Scientist: The target is the flagellar protein FlgN from Leptospira.

Target sequence: MSDLNSIHPDQSLIVLYGDKILLLDQLISNQKRQIEVFGFGDGEGAAKIEDSNLKIIHQLCSLDRLIEKTEEAVPQTSQLIELTEILFQKMEESRLLHSQTEKKMKEILKEYQKELNQVQVQIQLKRHLRQDYWKTGTC

Starting minibinder sequence: SSSRLRSFLSLASEMVQVLPRLKSLEEEVEEEVEEEEEEDEEDVEELEALAAKLRAKYRFARFLFAMFLTFFFSFD

Folding the sequences together gives this model.
Amino acid sequence: MSDLNSIHPDQSLIVLYGDKILLLDQLISNQKRQIEVFGFGDGEGAAKIEDSNLKIIHQLCSLDRLIEKTEEAVPQTSQLIELTEILFQKMEESRLLHSQTEKKMKEILKEYQKELNQVQVQIQLKRHLRQDYWKTGTC
Amino acid sequence: SSSRLRSFLSLASEMVQVLPRLKSLEEEVEEEVEEEEEEDEEDVEELEALAAKLRAKYRFARFLFAMFLTFFFSFD
């Protein structure tokens, strides 16, 4: 493959993989902060972080389309292989963090269900006692 | 892929159950506040605190639901 300009196509792919690593690092940082924010009970903060995550994901999707086209024109080198290994590690880390966040959301919802069951029992008891009070002639 | 869809549907199912339950129960607590309003100030304060707590949890759950919608799209 001849050099079509001062930069080889494999150098373009190296830059694109570097950009993807940067975006994945930003996403991972956000995901770690989001898990922390869930721990503080800050739903608005978690939702704002997810809005930022969505923007990063859109950038990753656009970048992936360009990478796919560029990969078709470029043979694998040892440097590119090394970068893809780093990318896989970052993607796996992000996937695990996403799973942790999902797990946390489910745990919170289960806790809410338990609390709602307790509140429901409280209200049913108050209504029952008020009804019995009236039936026994005090109001 | 199938595992991921099942996980998404499980979480969506939880959210669909919790949100209306929170709202309904908050409204039931507000009804109890009205029934107790002139009888026992300590009971009214307890019920009002409970209503505020449920309202805060409803708000948090609403943010979880909003986040969940984008969370599904953000995975791929």

Colleague: All structures and binding outcomes here are computed predictions, not laboratory measurements.

Scientist: How would you characterise the impact of the binder changes R21->Y + E32->D + K57->Y on the bound state?

Colleague: It is predicted to be greatly destabilised. In the binder's first helix, R21 hydrogen-bonds to target Q113, N117 and Q120, and E32 pairs with target R127 and R130. In its second helix, K57 pairs with target E115. The variant has no reliable pose, so I cannot apportion blame.

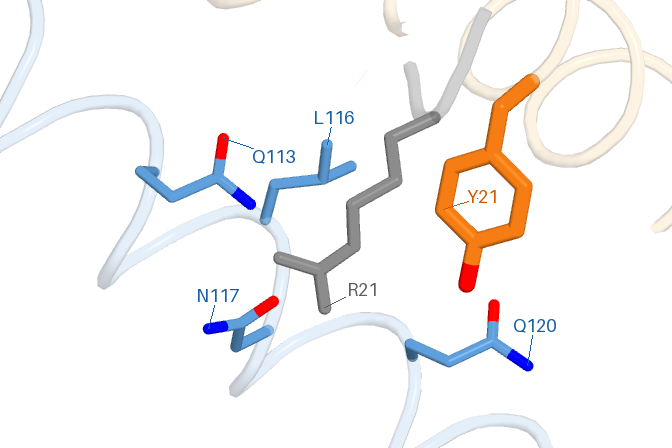
R21->Y beside target Q113, L116, N117 and Q120, with the old side chain grey, the new one orange and target residues blue. These views use one predicted model apiece and draw its polar contacts as dashes; the text goes by what most predictions agree on, which may be fewer bonds.

Scientist: Does M15->F + S24->R + L54->F gain or lose affinity against the starting design?

Colleague: It gains predicted affinity and becomes the working design. In the first helix, F15 keeps methionine's contact with target L109, and position 24 makes no lasting contact either way. In the second, the larger F54 reaches beyond target V119 to E115 and L116. That broader coverage may help, but none of the changes is isolated.

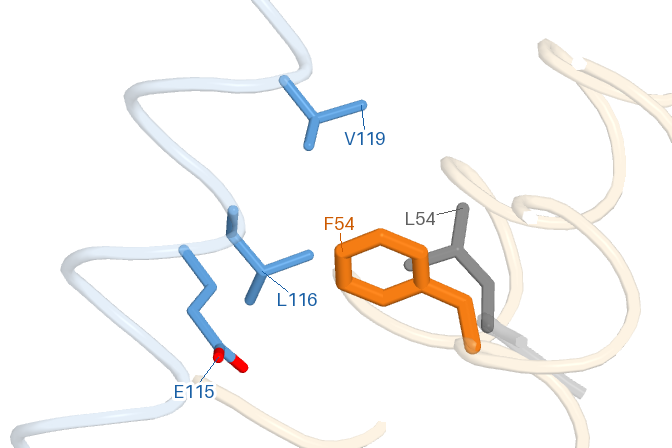
L54->F with target E115, L116 and V119.

Scientist: Does K57->I show enhanced affinity over that working design?

Colleague: No, predicted affinity is sharply diminished. Isoleucine still lies against target Y112 but cannot form lysine's salt bridge to E115, which suggests that the charge matters here.

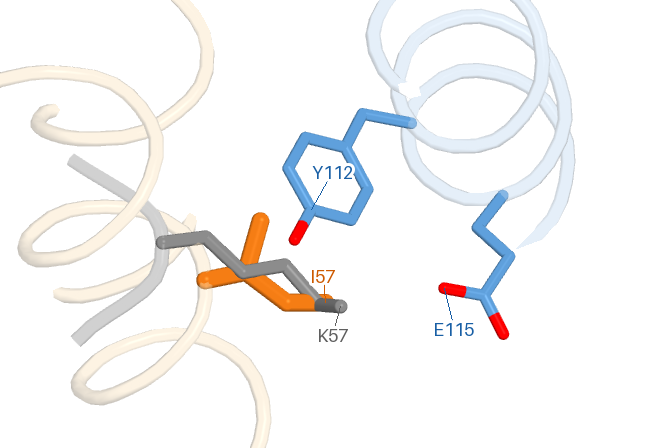
K57->I with target Y112 and E115.

Scientist: What does F15->Y do to the bound state?

Colleague: The prediction is that it destabilises it. Tyrosine keeps the contact with target L109 and adds a hydrogen bond to the backbone of M105. Stripping water from a hydroxyl in this greasy spot may cost more than the bond repays.

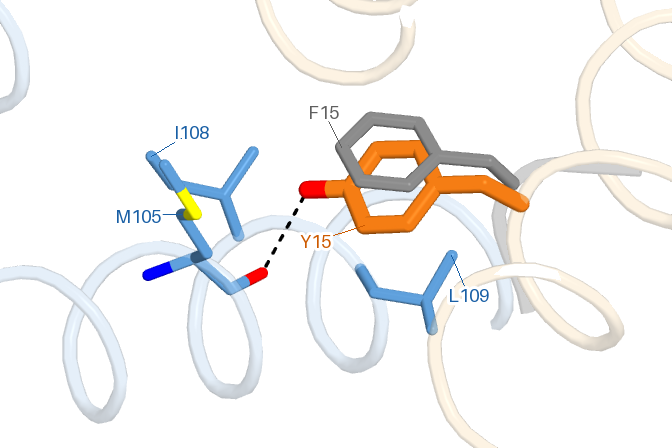
F15->Y with target M105, I108 and L109.

Scientist: Is affinity gained or lost with L22->F?

Colleague: A great deal is lost in the prediction. Both side chains sit against target Y112 and L116 from the first helix, so the contacts don't explain it. The ring may be too bulky there.

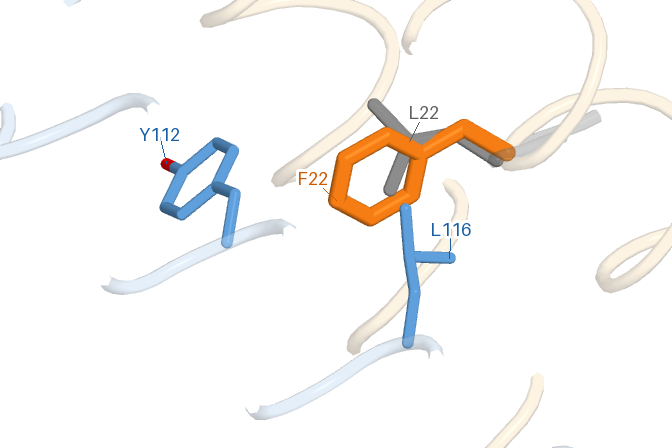
L22->F with target Y112 and L116.

Scientist: Does L11->Y enhance affinity?

Colleague: No, computed affinity is diminished. Early in the first helix, tyrosine rests on target K106 just as leucine does. Elsewhere, binder D43 loses its salt bridge to target K126 and binder F68 loses touch with target M105, but the cause is unclear.

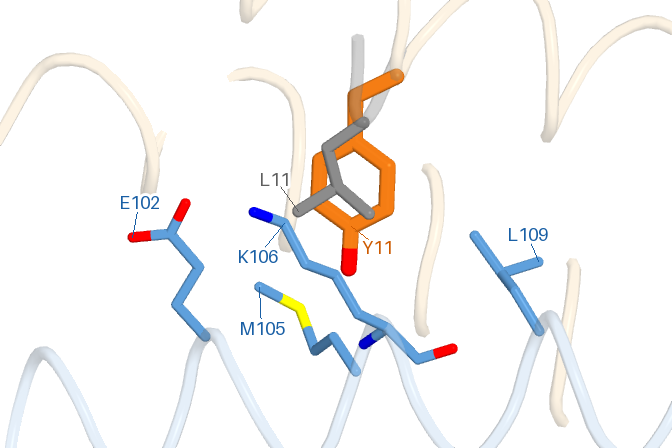
L11->Y with target E102, M105, K106 and L109.

Scientist: How does E36->W affect the bound state?

Colleague: Its predicted stability is essentially unaltered, so the working design keeps E36. Late in the first helix, this glutamate forms salt bridges with target K126 and R130, whereas tryptophan simply lies against R130. That packing may compensate, or these charge pairs may contribute little.

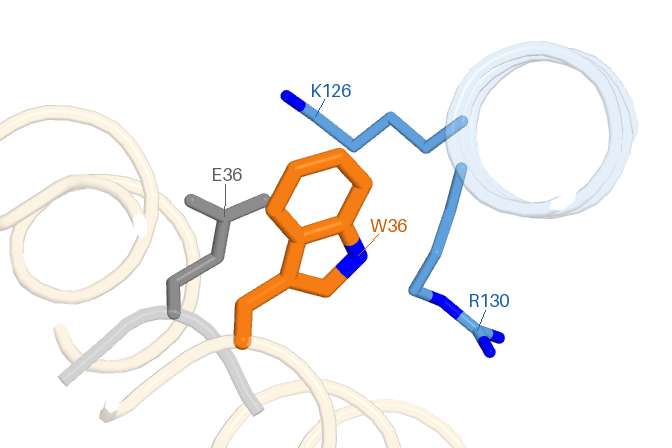
E36->W with target K126 and R130.

Scientist: Does F60->L gain or lose affinity?

Colleague: It is expected to lose affinity. From the second helix, F60 spans target F38, the G41 and D42 loop, G43, I108 and Y112. Leucine reaches only G41. Glycines leave room for a flat ring to approach the backbone, and leucine probably underfills that space.

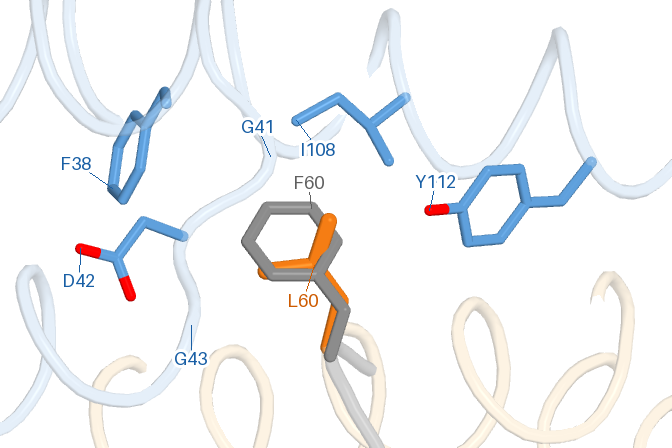
F60->L with target F38, G41, D42, G43, I108 and Y112.

Scientist: And F60->Y, is affinity enhanced there?

Colleague: No, the modelled affinity is diminished. Tyrosine retains most of phenylalanine's neighbours but loses target F38. Taken with leucine, this suggests that the site prefers a plain, nonpolar ring that can reach F38.

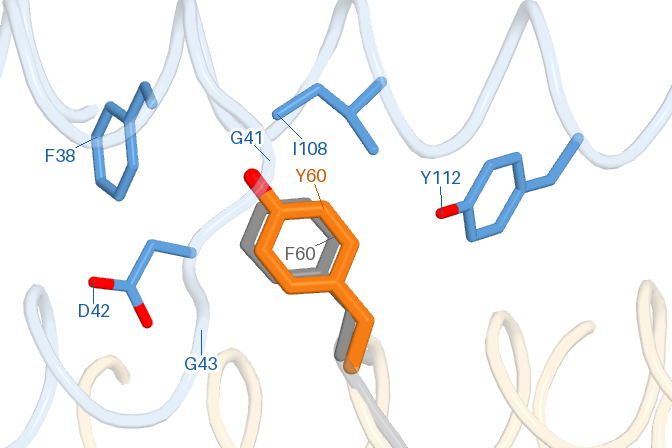
F60->Y with target F38, G41, D42, G43, I108 and Y112.

Scientist: What is the impact of M67->I on the bound state?

Colleague: It is predicted to be stabilised, and I67 joins the working design. This second-helix position keeps target F38, E50 and M105, gives up Q34, and picks up A46 and A47. A stiffer, branched side chain may fit more snugly against those small alanines.

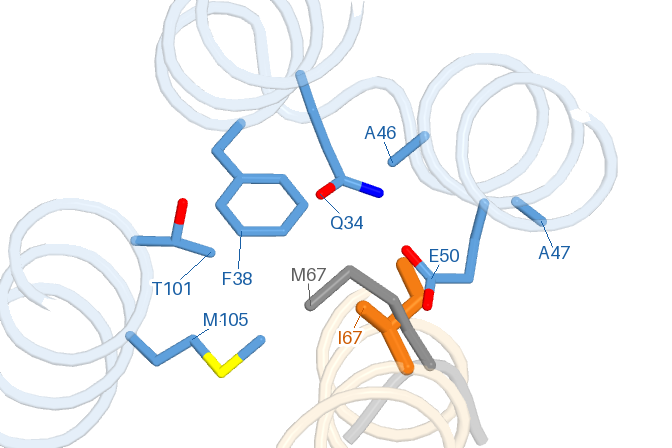
M67->I with target Q34, F38, A46, A47, E50 and M105.

Scientist: Does L25->V + K57->S + I67->M gain affinity or lose it?

Colleague: It loses heavily in the prediction. In the first helix, V25 keeps leucine's contacts with target L116, V119 and Q120. S57 forfeits the salt bridge to target E115, and M67 regains target Q34 while losing A46, A47 and M105. The earlier single changes make 57 and 67 likely contributors, though their shares are unknown.

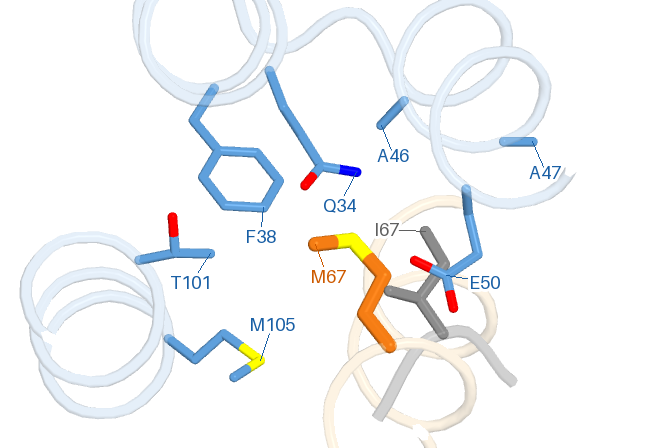
I67->M with target Q34, F38, A46, A47, E50 and M105.

Scientist: Does F71->Q show enhanced affinity?

Colleague: Yes, predicted affinity is enhanced, and Q71 is carried forward. Late in the second helix, phenylalanine touches only target H98 in the working design. Glutamine keeps that contact and hydrogen-bonds to target Q34 and E50. Its amide both donates and accepts hydrogen bonds, which probably suits this polar patch better than a ring.

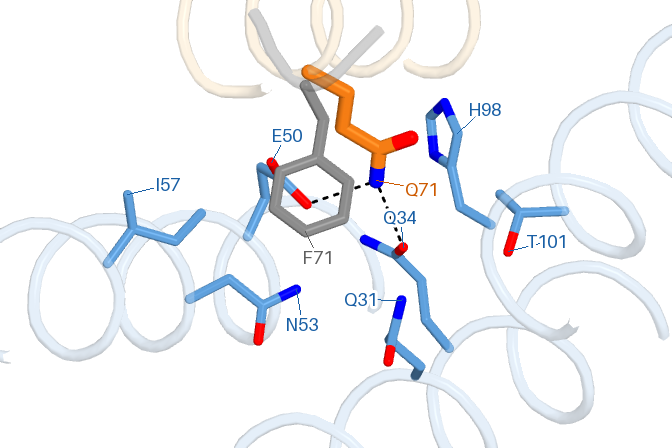
F71->Q with target Q34, E50, H98 and T101.

Scientist: How does the bound state respond to L25->T?

Colleague: It is about as stable in the prediction, and L25 stays. Threonine holds on to target L116 and V119 but no longer reaches Q120. The position seems to tolerate a smaller, partly polar side chain.

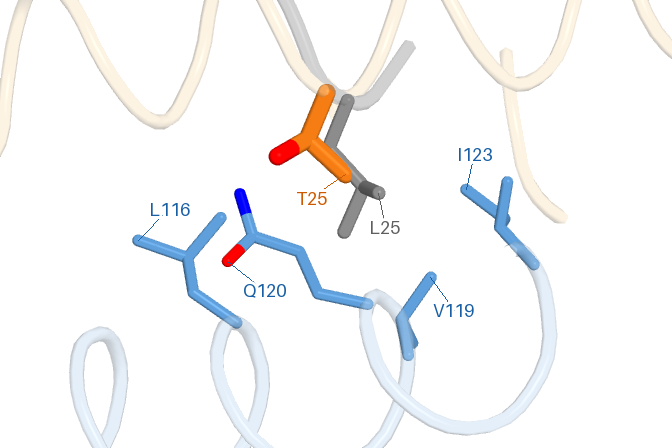
L25->T with target L116, V119, Q120 and I123.

Scientist: Does K57->R gain or lose affinity?

Colleague: Neither; computed affinity is roughly conserved, and K57 stays. Arginine preserves both the packing against target Y112 and the salt bridge to E115. Every uncharged replacement so far appears in a much poorer variant, so a long, positive side chain seems to be what counts.

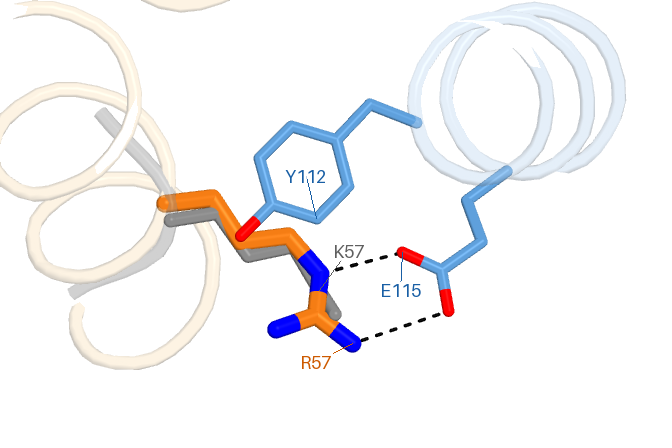
K57->R with target Y112 and E115.

Scientist: Is affinity enhanced by V18->A + L22->F + V29->M?

Colleague: No, it is predicted to be diminished. Along the first helix, A18 touches target Q113 in place of L109, F22 keeps target Y112 and L116, and M29 only grazes target V119 and I123, where valine sits against I123. F22 is suspect from its earlier showing, but looser packing at 18 and 29 could also contribute.

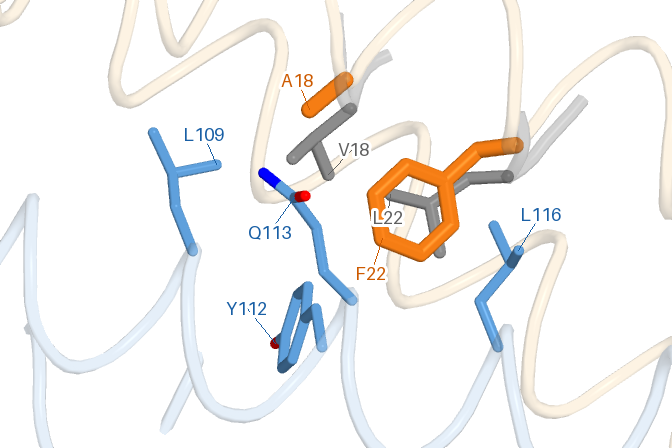
L22->F and V18->A with target L109, Y112, Q113 and L116.

Scientist: How would you describe the bound state with L25->V + K57->R + F63->I?

Colleague: Its modelled stability is about the same, so the working design stands. V25 and R57 preserve their predecessors' contacts. In the second helix, I63 keeps target G43 but loses phenylalanine's reach to E44 and A47. Since valine is tolerated here, the earlier loss with V25 more likely comes from its companion changes.

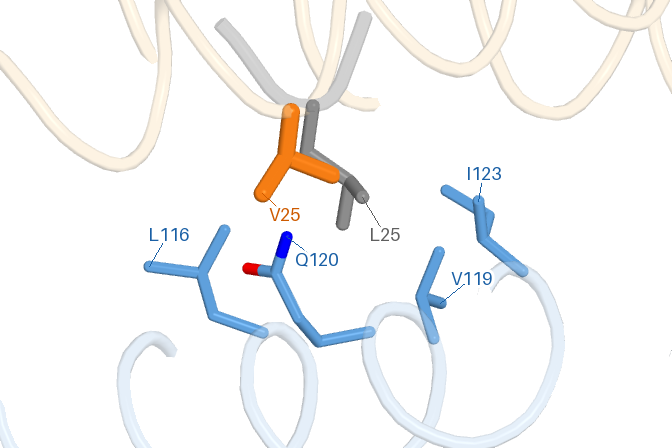
L25->V with target L116, V119, Q120 and I123.

Scientist: Does E14->F + V18->N + Q71->N gain or lose affinity?

Colleague: The predicted loss is large. In the first helix, F14 trades a salt bridge with target K106 for packing against L109 and K110, while polar N18 leaves target L109 and merely brushes Q113 and L116. N71, a carbon shorter than glutamine, keeps target H98 but loses the hydrogen bonds to Q34 and E50. Any of these could contribute.

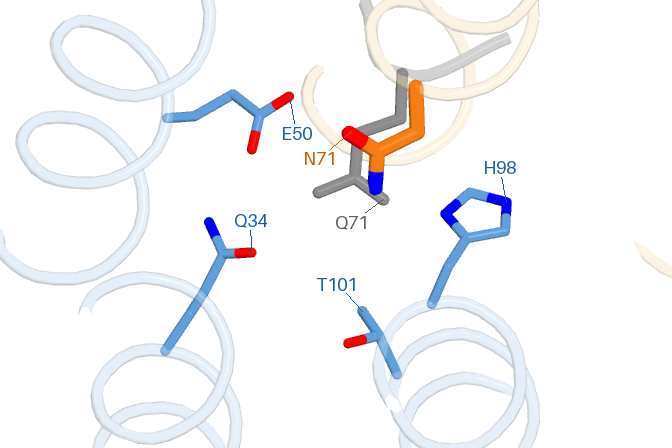
Q71->N with target Q34, E50, H98 and T101.

Scientist: Does F75->R enhance affinity?

Colleague: No, predicted affinity is comparable, and F75 stays. In the binder's terminal loop, arginine exchanges phenylalanine's contact with target H98 for a salt bridge to E50. At this probably flexible end, the exchange seems about even.

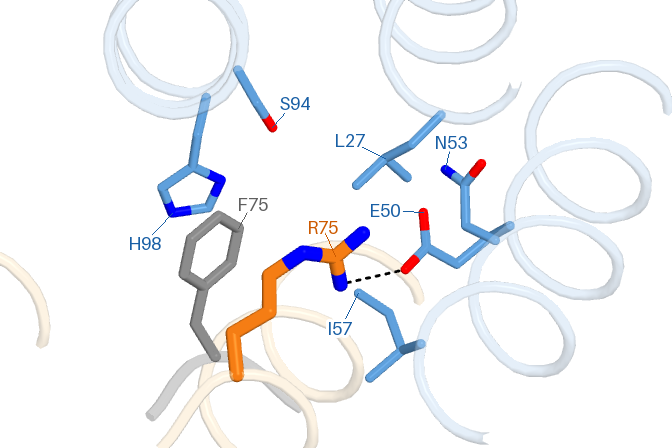
F75->R with target E50 and H98.

Scientist: Which design comes out best overall?

Colleague: The one carrying M15->F + S24->R + L54->F + M67->I + F71->Q. It is predicted to bind far better than the starting design, with a confidently modelled interface.

Its sequence: SSSRLRSFLSLASEFVQVLPRLKRLEEEVEEEVEEEEEEDEEDVEELEALAAKFRAKYRFARFLFAIFLTQFFSFD

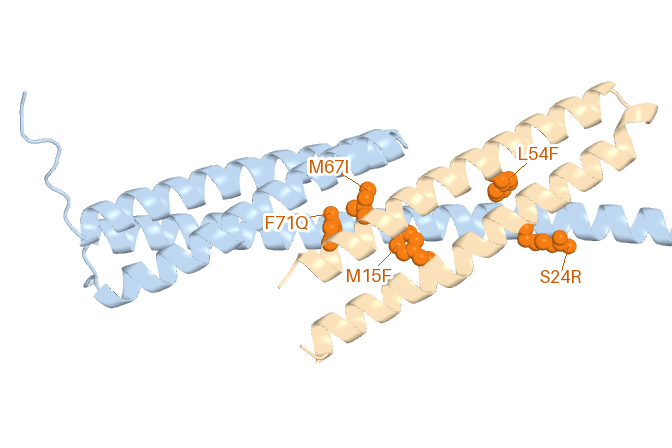
The whole final complex, with the target pale blue, the binder pale orange and side chains that differ from the start as orange spheres.

Scientist: So what does this target want from a binder?

Colleague: The predictions favour two helices laying nonpolar side chains along target M105, L109, Y112, L116 and V119. That means leucine at binder 11 and 22, with F15, V18 and F54 also in the best design, though their individual worth is less certain. Near target F38, they favour phenylalanine at binder 60 and isoleucine at 67.

Among polar contacts, they favour lysine or arginine at binder 57 for target E115, and glutamine at 71 for target Q34 and E50. Binder E14, R21 and E32 also have polar partners on the target, but change only in combinations. Binder 25, 36 and 75 look tolerant, as does 63 in one combination.

The predictions argue against removing the charge at binder 57, placing tyrosine at 11, 15 or 60, enlarging 22 to phenylalanine, or shrinking 60 to leucine.